# Fitting an antibody to a bacterial DUF1161 protein

The starting antibody covers one face of a helix and the neighbouring strands of its target, a bacterial DUF1161 domain-containing protein. This surface mixes hydrophobic side chains with lysines and glutamates.

Target sequence: MKKFILAVGLLSLAGSALAAGKPCEELKAEIAAKLDAKGVSGYSLEIVDKGAAAGGKIVGKCEGGAKVIVYKK

Starting Fv, heavy and light variable domains: VH: QVQLVQSGAEVKKPGSSVKVSCKASGGSFYPYDESWVRQAPGQGLEYLGWIITFADVTKYNEKFKGRVTITADKSTSTAYMELSSLRSEDTAVYYCAREDFTDESSGSEKFYWGQGTMVTVSS VL: DVVMTQSPLSLPVTLGQPASISCRSSQSLVNSNGNTYLYWFQQRPGQSPRRLIYKGSNRDSGVPDRFSGSGSGTDFTLKISRVEAEDVGVYYCMQSVSSMDTFGQGTKLEIK

Structure prediction before any mutation:
């Protein structure tokens, strides 16, 4: 039932997705694809809680700003 | 909303160089890539090259290889395009275009154009 | 090296009638993430370009719903369901699937 609640929650969030924000795994995949298309290699992308980033560069914001994506080479 | 403001129009002699600036204003800096595009009078858009600022990676259109240099100053949110060995056929409006890396609050990605900088190359 | 070919290059249209602009790429514009990196820009006379459509079919903020993008793979279409006077300008497709973005030649839309 928790899987259904999450699925129903996603359907509910579809109407409020603008408030909840983009899933971080989706954003990470988009950033990675752009970097790869441009020939950027030898990097890592990590999803971390906002304010928990240590080192690297913040390159994306997701899940309503609760998390960020950090680029490290 | 972020606004890209480019440096003013320039008149240059053949053989000289021009450096056009593109500064973001009206918003916080966010990691971005920046592209440079030109348009000769009555012609279409022609891509010069790009920079990914946080990765310090650039790439140039082979047509301009050796004559175009794109740089960025993250502290001032300003990018620069320099075109050397100017010729009369380089007379064009030069645009910067900037794509912030995704900010979910505005959909997929934010995309902005500068107002353009007219560069006239004449003797 | 991705070649973008637009058709037609000149498009006279009667006010209120539909318009359709074709763009074909020399290779697939689908990235490994499944997204299509095809964009449409509008350039009104004397203005900077403005993005209309991103990732094949998504309207940018503030773009009227009479504009729509469709297609997949290598063949793409920009449609205007009812042309208005403010739609005069040049329309460009662009790909961003490769390491160097490239534009189509442009399609000049005019009211006849």
């Amino acid at each position: 039932m928790k899987k259904f609640i999450l699925a129903v929650g996603l359907l509910s969030l579809a109407g409020s997705a603008l408030a909840a924000g983009k899933p971080c795994e989706e954003l990470k995949a988009e950033i990675a694809a752009k970097l790869d298309a441009k020939g950027v290699s030898g990097y890592s992308l990590e999803i971390v809680d906002k304010g928990a980033a240590a080192g690297g560069k913040i390159v994306g914001k997701c899940e309503g700003g609760a998390k960020v994506i950090v680029y490290k080479k | 909303q972020v606004q890209l403001v480019q440096s003013g129009a320039e008149v240059k002699k053949p053989g000289s160089s021009v450096k056009v600036s593109c500064k973001a204003s009206g918003g916080s800096f966010y990691p971005y890539d920046e592209s440079w595009v030109r348009q000769a009078p009555g012609q279409g858009l022609e891509y010069l090259g790009w920079i990914i600022t946080f990765a310090d990676v650039t790439k140039y259109n082979e047509k301009f290889k050796g004559r175009v240099t794109i740089t960025a100053d993250k502290s001032t949110s300003t990018a620069y395009m320099e075109l050397s060995s100017l010729r009369s056929e380089d007379t064009a409006v030069y645009y910067c275009a900037r794509e912030d890396f995704t900010d979910e609050s505005s959909g997929s990605e934010k995309f902005y154009w500068g107002q353009g900088t007219m560069v006239t190359v004449s003797s | 090296d991705v070649v973008m070919t637009q058709s037609p290059l000149s498009l006279p249209v009667t006010l209120g009638q539909p318009a359709s602009i074709s763009c074909r790429s020399s290779q697939s514009l689908v990235n490994s993430n499944g997204n299509t990196y095809l964009y449409w820009f509008q350039q009104r006379p004397g203005q900077s370009p403005r993005r209309l459509i991103y990732k094949g079919s998504n309207r940018d903020s503030g773009v009227p719903d009479r504009f729509s993008g469709s297609g997949s793979g290598t063949d793409f279409t920009l449609k205007i369901s009812r042309v208005e006077a403010e739609d005069v300008g040049v329309y460009y497709c662009m790909q961003s699937v490769s390491s160097m973005d490239t534009f189509g030649q442009g399609t000049k839309l005019e009211i006849k």

All structures and binding outcomes here are computer predictions, not measurements. Numbering runs sequentially along each chain rather than following an antibody scheme. Binder residues are marked heavy or light, and unmarked residues belong to the target. Each step alters the working design, the best so far, and is compared with it.

## Step 1

Would a variant with heavy F to L at position 54, heavy D to H at 103 and light S to W at 99 beat the starting design? Probably not; it is predicted to fall short.

Heavy F54 rests against L35, V59 and Y71 and makes a backbone hydrogen bond to K57. The smaller leucine keeps only V59 and Y71, which may explain the loss. Heavy 103 stays peripheral, and light 99 keeps its contacts.

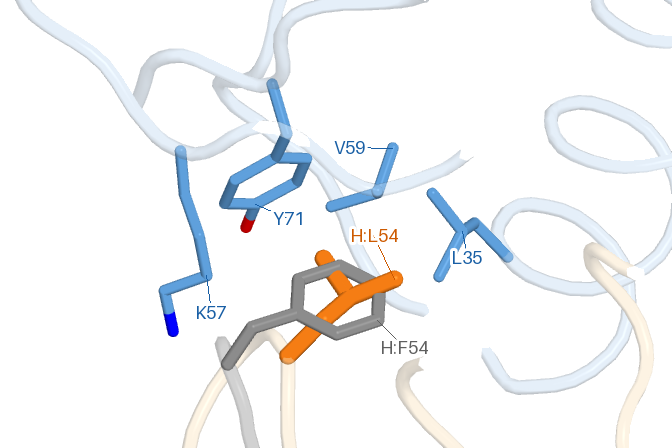
Heavy F to L at position 54, with the old side chain gray, the new one orange, and target L35, K57, V59 and Y71 blue. Here and below, any dashes link polar atoms that lie close in one sampled model; some don't hold up in repeat predictions, and the text doesn't count them.

## Step 2

Do heavy D to E at position 33, heavy I to K at 52 and light N to H at 35 make a better binder? No, the prediction is a worse one.

Heavy E33 gains a salt bridge to K38, light H35 reaches E30, and heavy K52 retains isoleucine's contacts with L35 and K38. These contacts do not explain the decline, though a positive charge beside K38 could be costly.

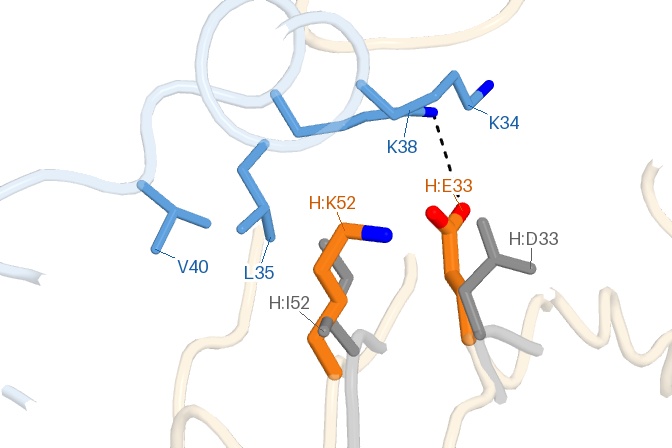
Heavy I to K at position 52 and D to E at 33, near target K34, L35 and K38.

## Step 3

True or false: heavy W to Q at position 50, F to D at 54 and T to L at 102 loosen binding? True, predicted binding is far weaker.

Two aromatic rings disappear, leaving heavy Q50 only grazing K38 and heavy D54 away from L35 and V59. Heavy L102 finds I31 and L35 in a shifted pose, apparently too little compensation.

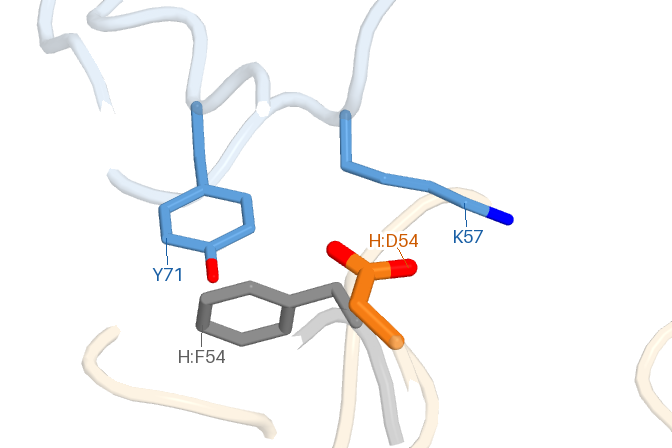
Heavy F to D at position 54 near target K57 and Y71, with the old binder overlaid on the new pose.

## Step 4

Do heavy T to P at position 102, heavy S to P at 105 and light N to D at 31 leave affinity unchanged? No, predicted affinity increases, and all three substitutions enter the working design.

Heavy T102 hardly met the target, whereas proline lies against E30, I31 and K34. The pose shifts, heavy F101 gains L35 as heavy I52 loses it, and the heavy D103 backbone bonds to K22. Heavy P105 and light D31 make no lasting contact. The prolines may stiffen the third heavy-chain binding loop in a useful shape, but individual credit cannot be assigned.

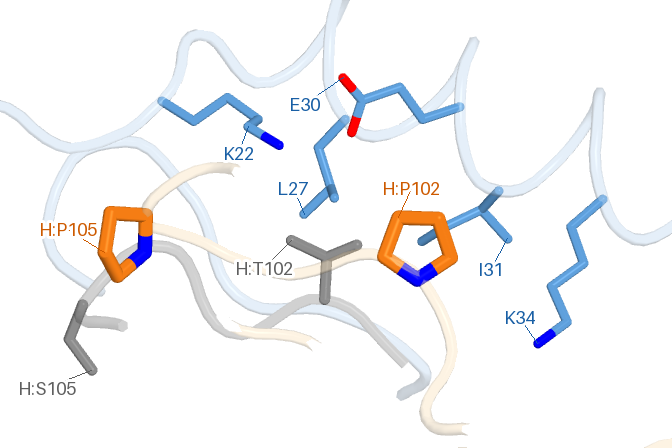
Heavy T to P at position 102 and S to P at 105, with target K22, E30, I31 and K34.

## Step 5

Can you tell whether heavy F to S at position 54, heavy V to E at 57 and light Y to W at 37 improve affinity? They do not; predicted affinity drops sharply.

No reliable pose emerges, so the new contacts are unknown. Heavy F54 covered L35, V59 and Y71, and heavy V57 covered V40. Polar replacements plausibly suit this hydrophobic patch poorly.

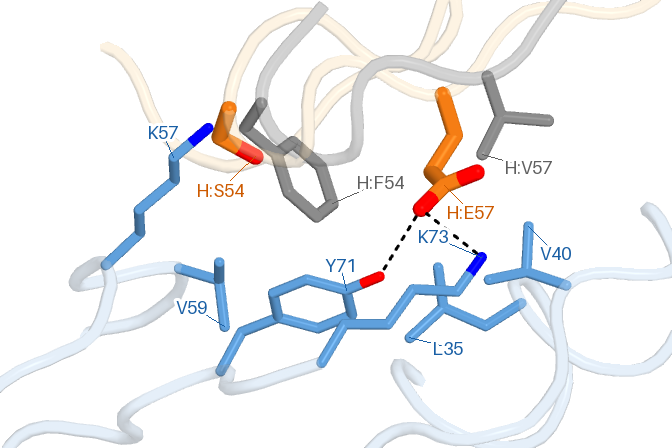
Heavy F to S at position 54 and V to E at 57, with target L35, V40, V59 and Y71.

## Step 6

What is the verdict on heavy A to L at position 55, V to E at 57 and E to T at 104? Strongly detrimental, by prediction.

Heavy E104 hydrogen-bonds to the backbone of K22, E63, G64 and G65, while the shorter threonine bonds only to K22. Heavy L55 touches K57 and Y71, but neighbouring heavy F54 loses its packing. These losses seem to outweigh a new salt bridge from heavy E57 to K73.

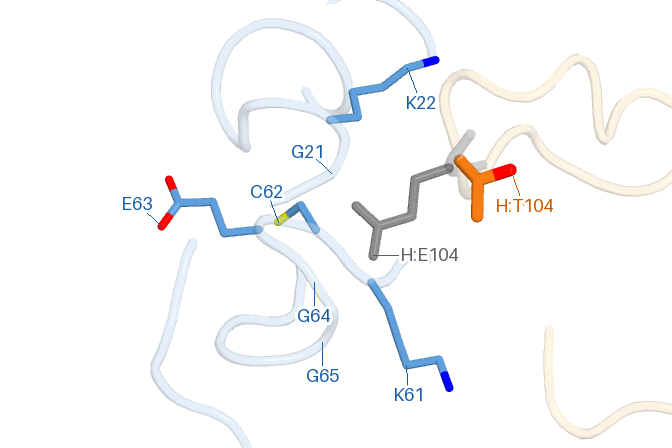
Heavy E to T at position 104, with target K22 and K61 through G65.

## Step 7

If built, would a variant with heavy F to Y at position 29, P to F at 31 and F to E at 101 outdo the working design? Probably not; it is expected to fall far short.

Heavy 29 and 31 let go of K61 and V59 as the pose moves. Heavy F101 lay on I31, K34 and L35. Glutamate pairs with K34 but sits near the like-charged E30, probably a poor exchange for hydrophobic packing.

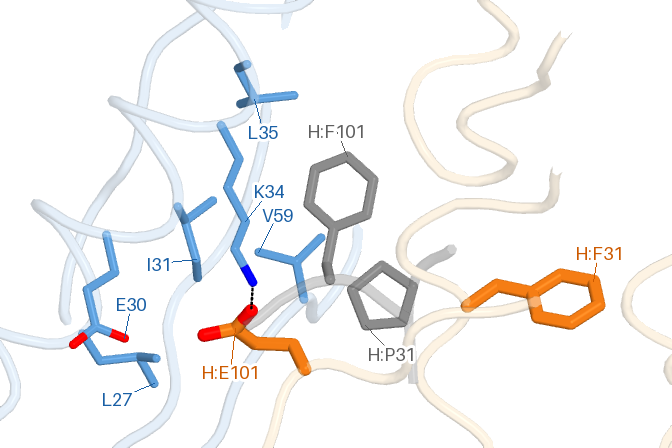
Heavy F to E at position 101 and P to F at 31, with target E30, I31, K34 and V59.

## Step 8

Do light Y to W at position 37, S to G at 96 and D to E at 101 make a better binder? Yes, according to the prediction, and all three are carried forward.

Light Y37 contacted A37, while the broader tryptophan spans A33, K34 and A37. Light E101 preserves the salt bridge to K38, heavy D33 gains one there too, and light 96 remains marginal. Wider coverage of the helix is a plausible cause. The same tryptophan appears in step 5, so a losing combination need not condemn each member.

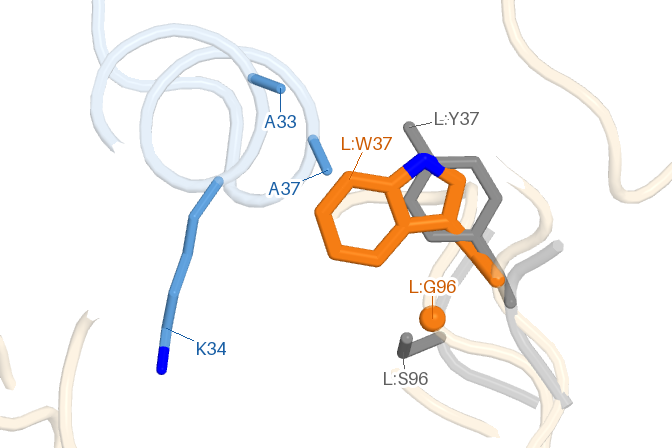
Light Y to W at position 37 and S to G at 96, with target A33, K34 and A37.

## Step 9

True or false: heavy P to I at position 31, heavy E to T at 104 and light V to I at 97 weaken binding? True, modelled binding is looser.

The pose shifts, heavy I31 leaves V59, and heavy T104 merely brushes G21 and K22. Light 97 still only skims A37. As in step 6, losing glutamate's hydrogen bonds probably contributes.

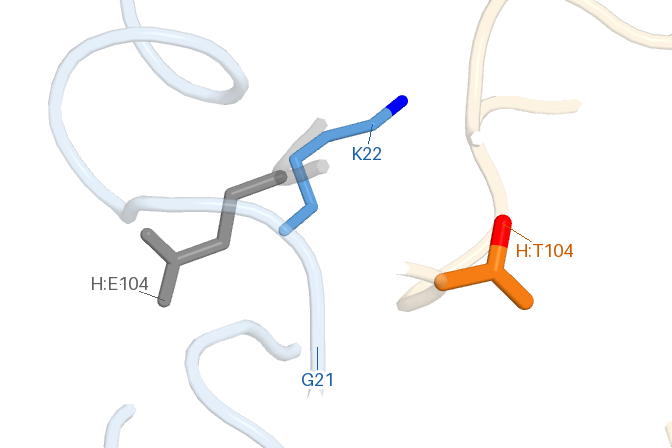
Heavy E to T at position 104 near target G21 and K22, with the old binder overlaid on the new pose.

## Step 10

Do heavy P to G at position 31, heavy F to Y at 101 and light W to M at 37 leave affinity intact? No, computed affinity falls steeply.

Heavy Y101 keeps the ring's contacts with I31, K34 and L35. However, light M37 loses the helix and heavy G31 scarcely reaches V59. That lost packing may be responsible, although a cost from tyrosine's hydroxyl cannot be excluded.

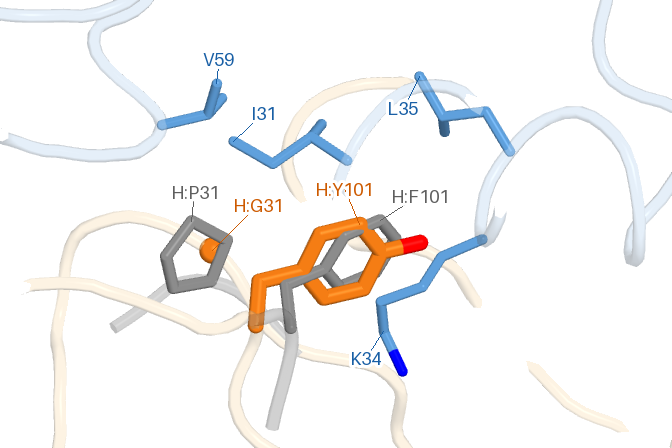
Heavy F to Y at position 101 and P to G at 31, with target I31, K34, L35 and V59.

## Step 11

Would you say that heavy P to E at position 31, heavy I to W at 52 and light S to K at 98 improve affinity? No, it is predicted to drop greatly.

Heavy W52 adds K34 and L35 to isoleucine's K38 contact, but heavy E31 gives up V59 and light K98 has no steady partner. The pose shifts, and the backbones of heavy E99 and D100 release K34. The larger ring may displace more than it adds.

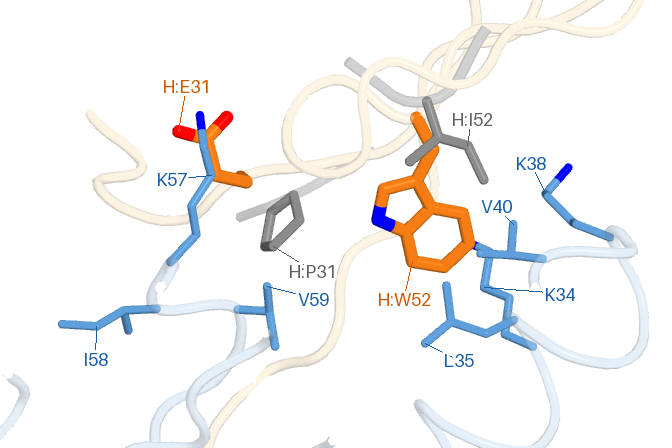
Heavy I to W at position 52 and P to E at 31, with target K34, L35, K38 and V59.

## Step 12

What is the verdict on heavy P to W at position 31, W to E at 50 and S to G at 106? The predicted effect is very harmful.

In a shifted pose, heavy W31 meets I31, K34 and L35 instead of V59. Heavy E50 gains a salt bridge to K38, but heavy D33 loses its bridges to K34 and K38. Heavy G106 also lacks serine's hydrogen bond to K22.

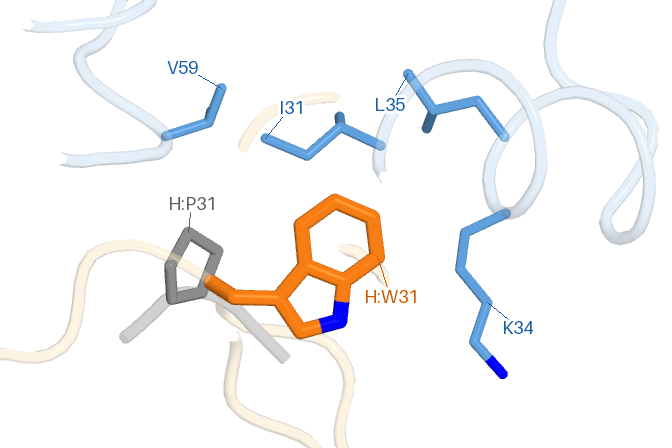
Heavy P to W at position 31, with target I31, K34, L35 and V59.

## Step 13

Would a variant with heavy W to M at position 50, heavy E to Q at 104 and light S to H at 99 beat the working design? Probably not; weaker binding is expected.

Heavy M50 largely withdraws from K38, and light H99 loses the backbone bond to A37. Heavy Q104 still bonds to K22, but no longer to E63, G64 or G65, suggesting that this loop prefers a carboxylate to a similarly sized amide.

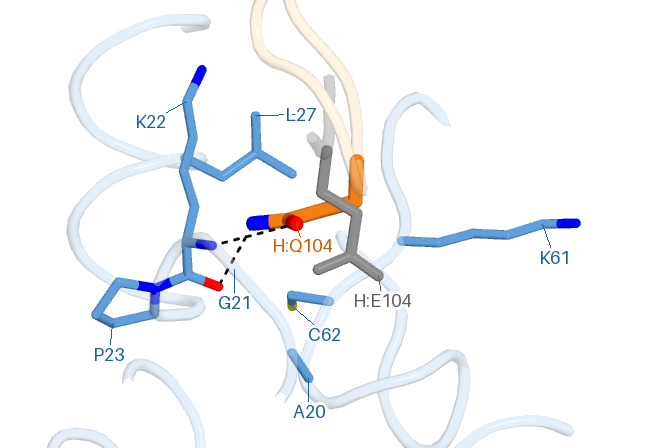
Heavy E to Q at position 104, with target K22, K61 and C62.

## Step 14

Do heavy F to E at position 101, light S to W at 98 and light E to I at 101 make a better binder? No, a much worse one is predicted.

The variant cannot be placed with confidence. It removes both the ring covering I31, K34 and L35 and an acid paired with K38, which likely undermines its hold on the helix.

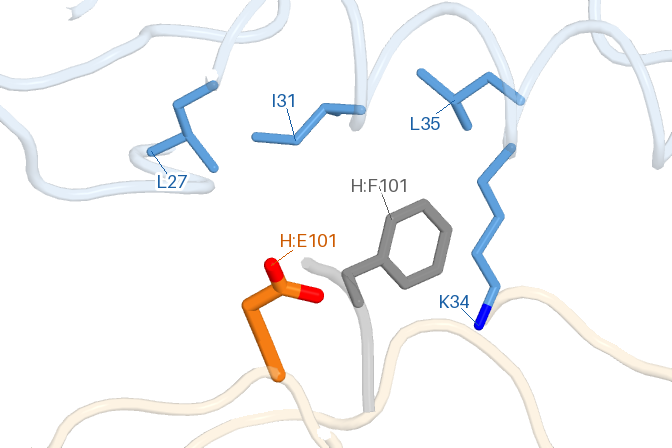
Heavy F to E at position 101, overlaid on the earlier pose beside target I31, K34 and L35.

## Step 15

True or false: heavy F to W at position 29, P to M at 102 and E to Y at 104 loosen binding? True, by a wide predicted margin.

Heavy 29 stays out of contact, while heavy M102 trades E30 for G60 and K61 in a changed pose. Heavy Y104 lies against K61, G64 and G65 without glutamate's hydrogen bonds. Packing seems a poor substitute here, and losing proline may also relax the binder's loop.

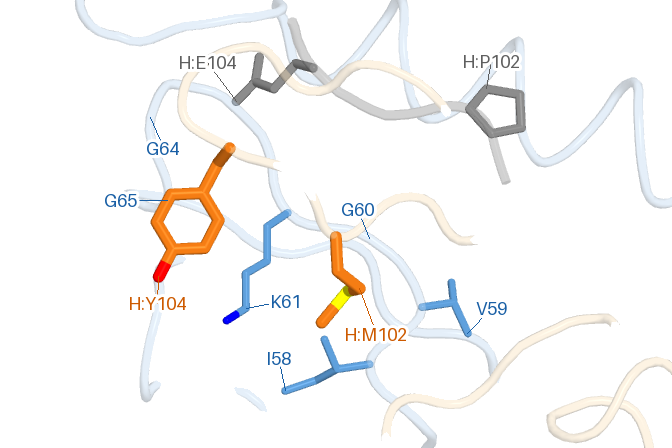
Heavy E to Y at position 104 and P to M at 102 near target G60, K61, G64 and G65, with the old binder overlaid on the new pose.

## Step 16

Is affinity preserved with heavy A to L at position 55, heavy E to K at 104 and light S to L at 99? No, modelled affinity is far lower.

There is no dependable pose to inspect. Lysine's side chain cannot accept hydrogen bonds as heavy E104 does, and it would bring positive charge toward K22 and K61. The leucines could also disturb contacts with Y71 and A37.

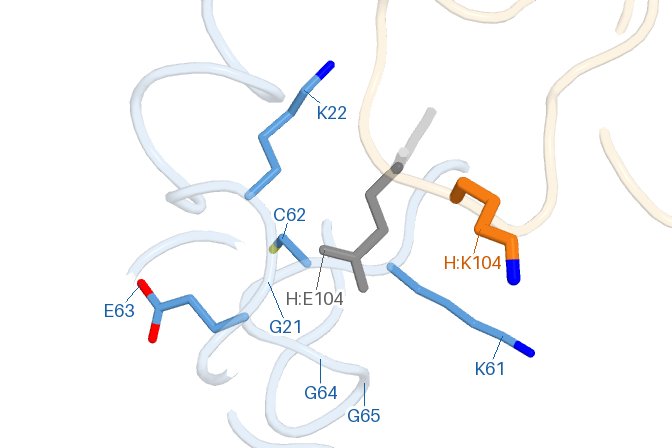
Heavy E to K at position 104, overlaid on the earlier pose beside target K22 and K61 through G65.

## Step 17

Can you tell whether heavy D to Y at position 33, F to W at 101 and S to Y at 106 raise affinity? They do not; the predicted loss is large.

Heavy Y33 hydrogen-bonds to K38 but forfeits the salt bridges to K34 and K38. Heavy W101 gains a bond to the V59 backbone while losing L35, and heavy Y106 reaches E26. Backbone bonds from the third heavy-chain loop to K34 and K22 vanish, perhaps because the added bulk unseats it.

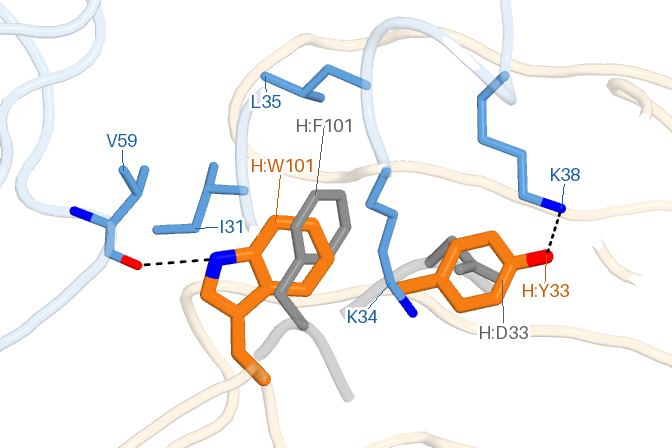
Heavy F to W at position 101 and D to Y at 33, with target K34, L35, K38 and V59.

## Step 18

What is the verdict on heavy F to K at position 101, heavy P to N at 102 and light E to Q at 101? Severely detrimental, as computed.

The pose shifts, and heavy K101 abandons I31, K34 and L35 for L27 and a salt bridge with E30. Heavy N102 only grazes K61, and neutral light Q101 loses the bridge to K38. The new charge pair apparently cannot repay these losses.

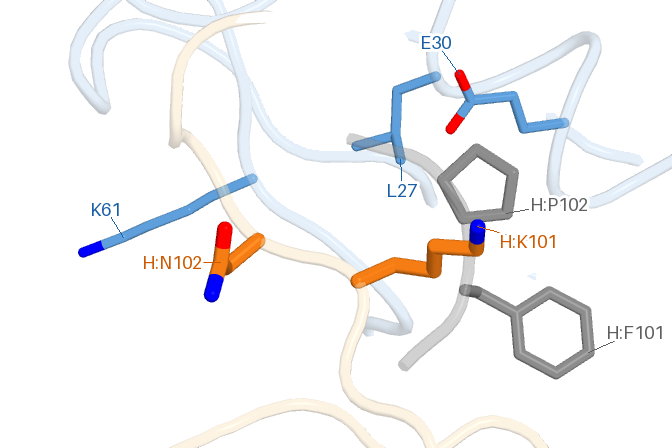
Heavy F to K at position 101 and P to N at 102 near target L27, E30 and K61, with the old binder overlaid on the new pose.

## What this target wants

The best design overall is the one from step 8, which includes the substitutions of step 4. It has a confidently modelled interface and is predicted to bind far better than the start.

Its sequence: VH: QVQLVQSGAEVKKPGSSVKVSCKASGGSFYPYDESWVRQAPGQGLEYLGWIITFADVTKYNEKFKGRVTITADKSTSTAYMELSSLRSEDTAVYYCAREDFPDEPSGSEKFYWGQGTMVTVSS VL: DVVMTQSPLSLPVTLGQPASISCRSSQSLVDSNGNTWLYWFQQRPGQSPRRLIYKGSNRDSGVPDRFSGSGSGTDFTLKISRVEAEDVGVYYCMQGVSSMETFGQGTKLEIK

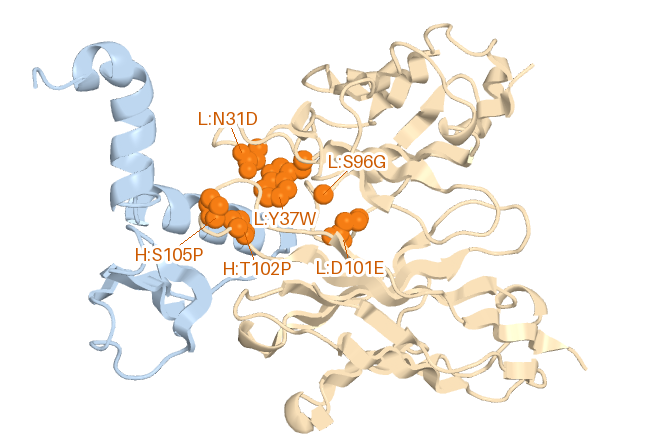
The whole final complex, with the target pale blue, the binder pale orange and side chains that differ from the start as orange spheres.

Because substitutions come in groups, preferences at single positions are inferences. The predictions favor phenylalanine at heavy 101, over I31, K34 and L35, and at heavy 54, over L35, V59 and Y71. Around these, they favor broad rings at light W37 and heavy W50 along the helix, compact nonpolar side chains at heavy P31, I52, A55 and V57, and a loop carrying heavy P102 and P105.

They also favor well-placed acids. Heavy D33, heavy E99 and light E101 pair with the helix lysines K34 and K38, while heavy E104 holds the backbone of K22 and E63 through G65. Small serines at light 99 and heavy 106 add hydrogen bonds to A37 and K22.

The predictions disfavor charged or small polar replacements for the phenylalanines, and every variant that alters heavy 31, 50, 54, 101 or 104 fares worse, even when the change is conservative. Extra bulk or a new salt bridge is best avoided when it costs established contacts.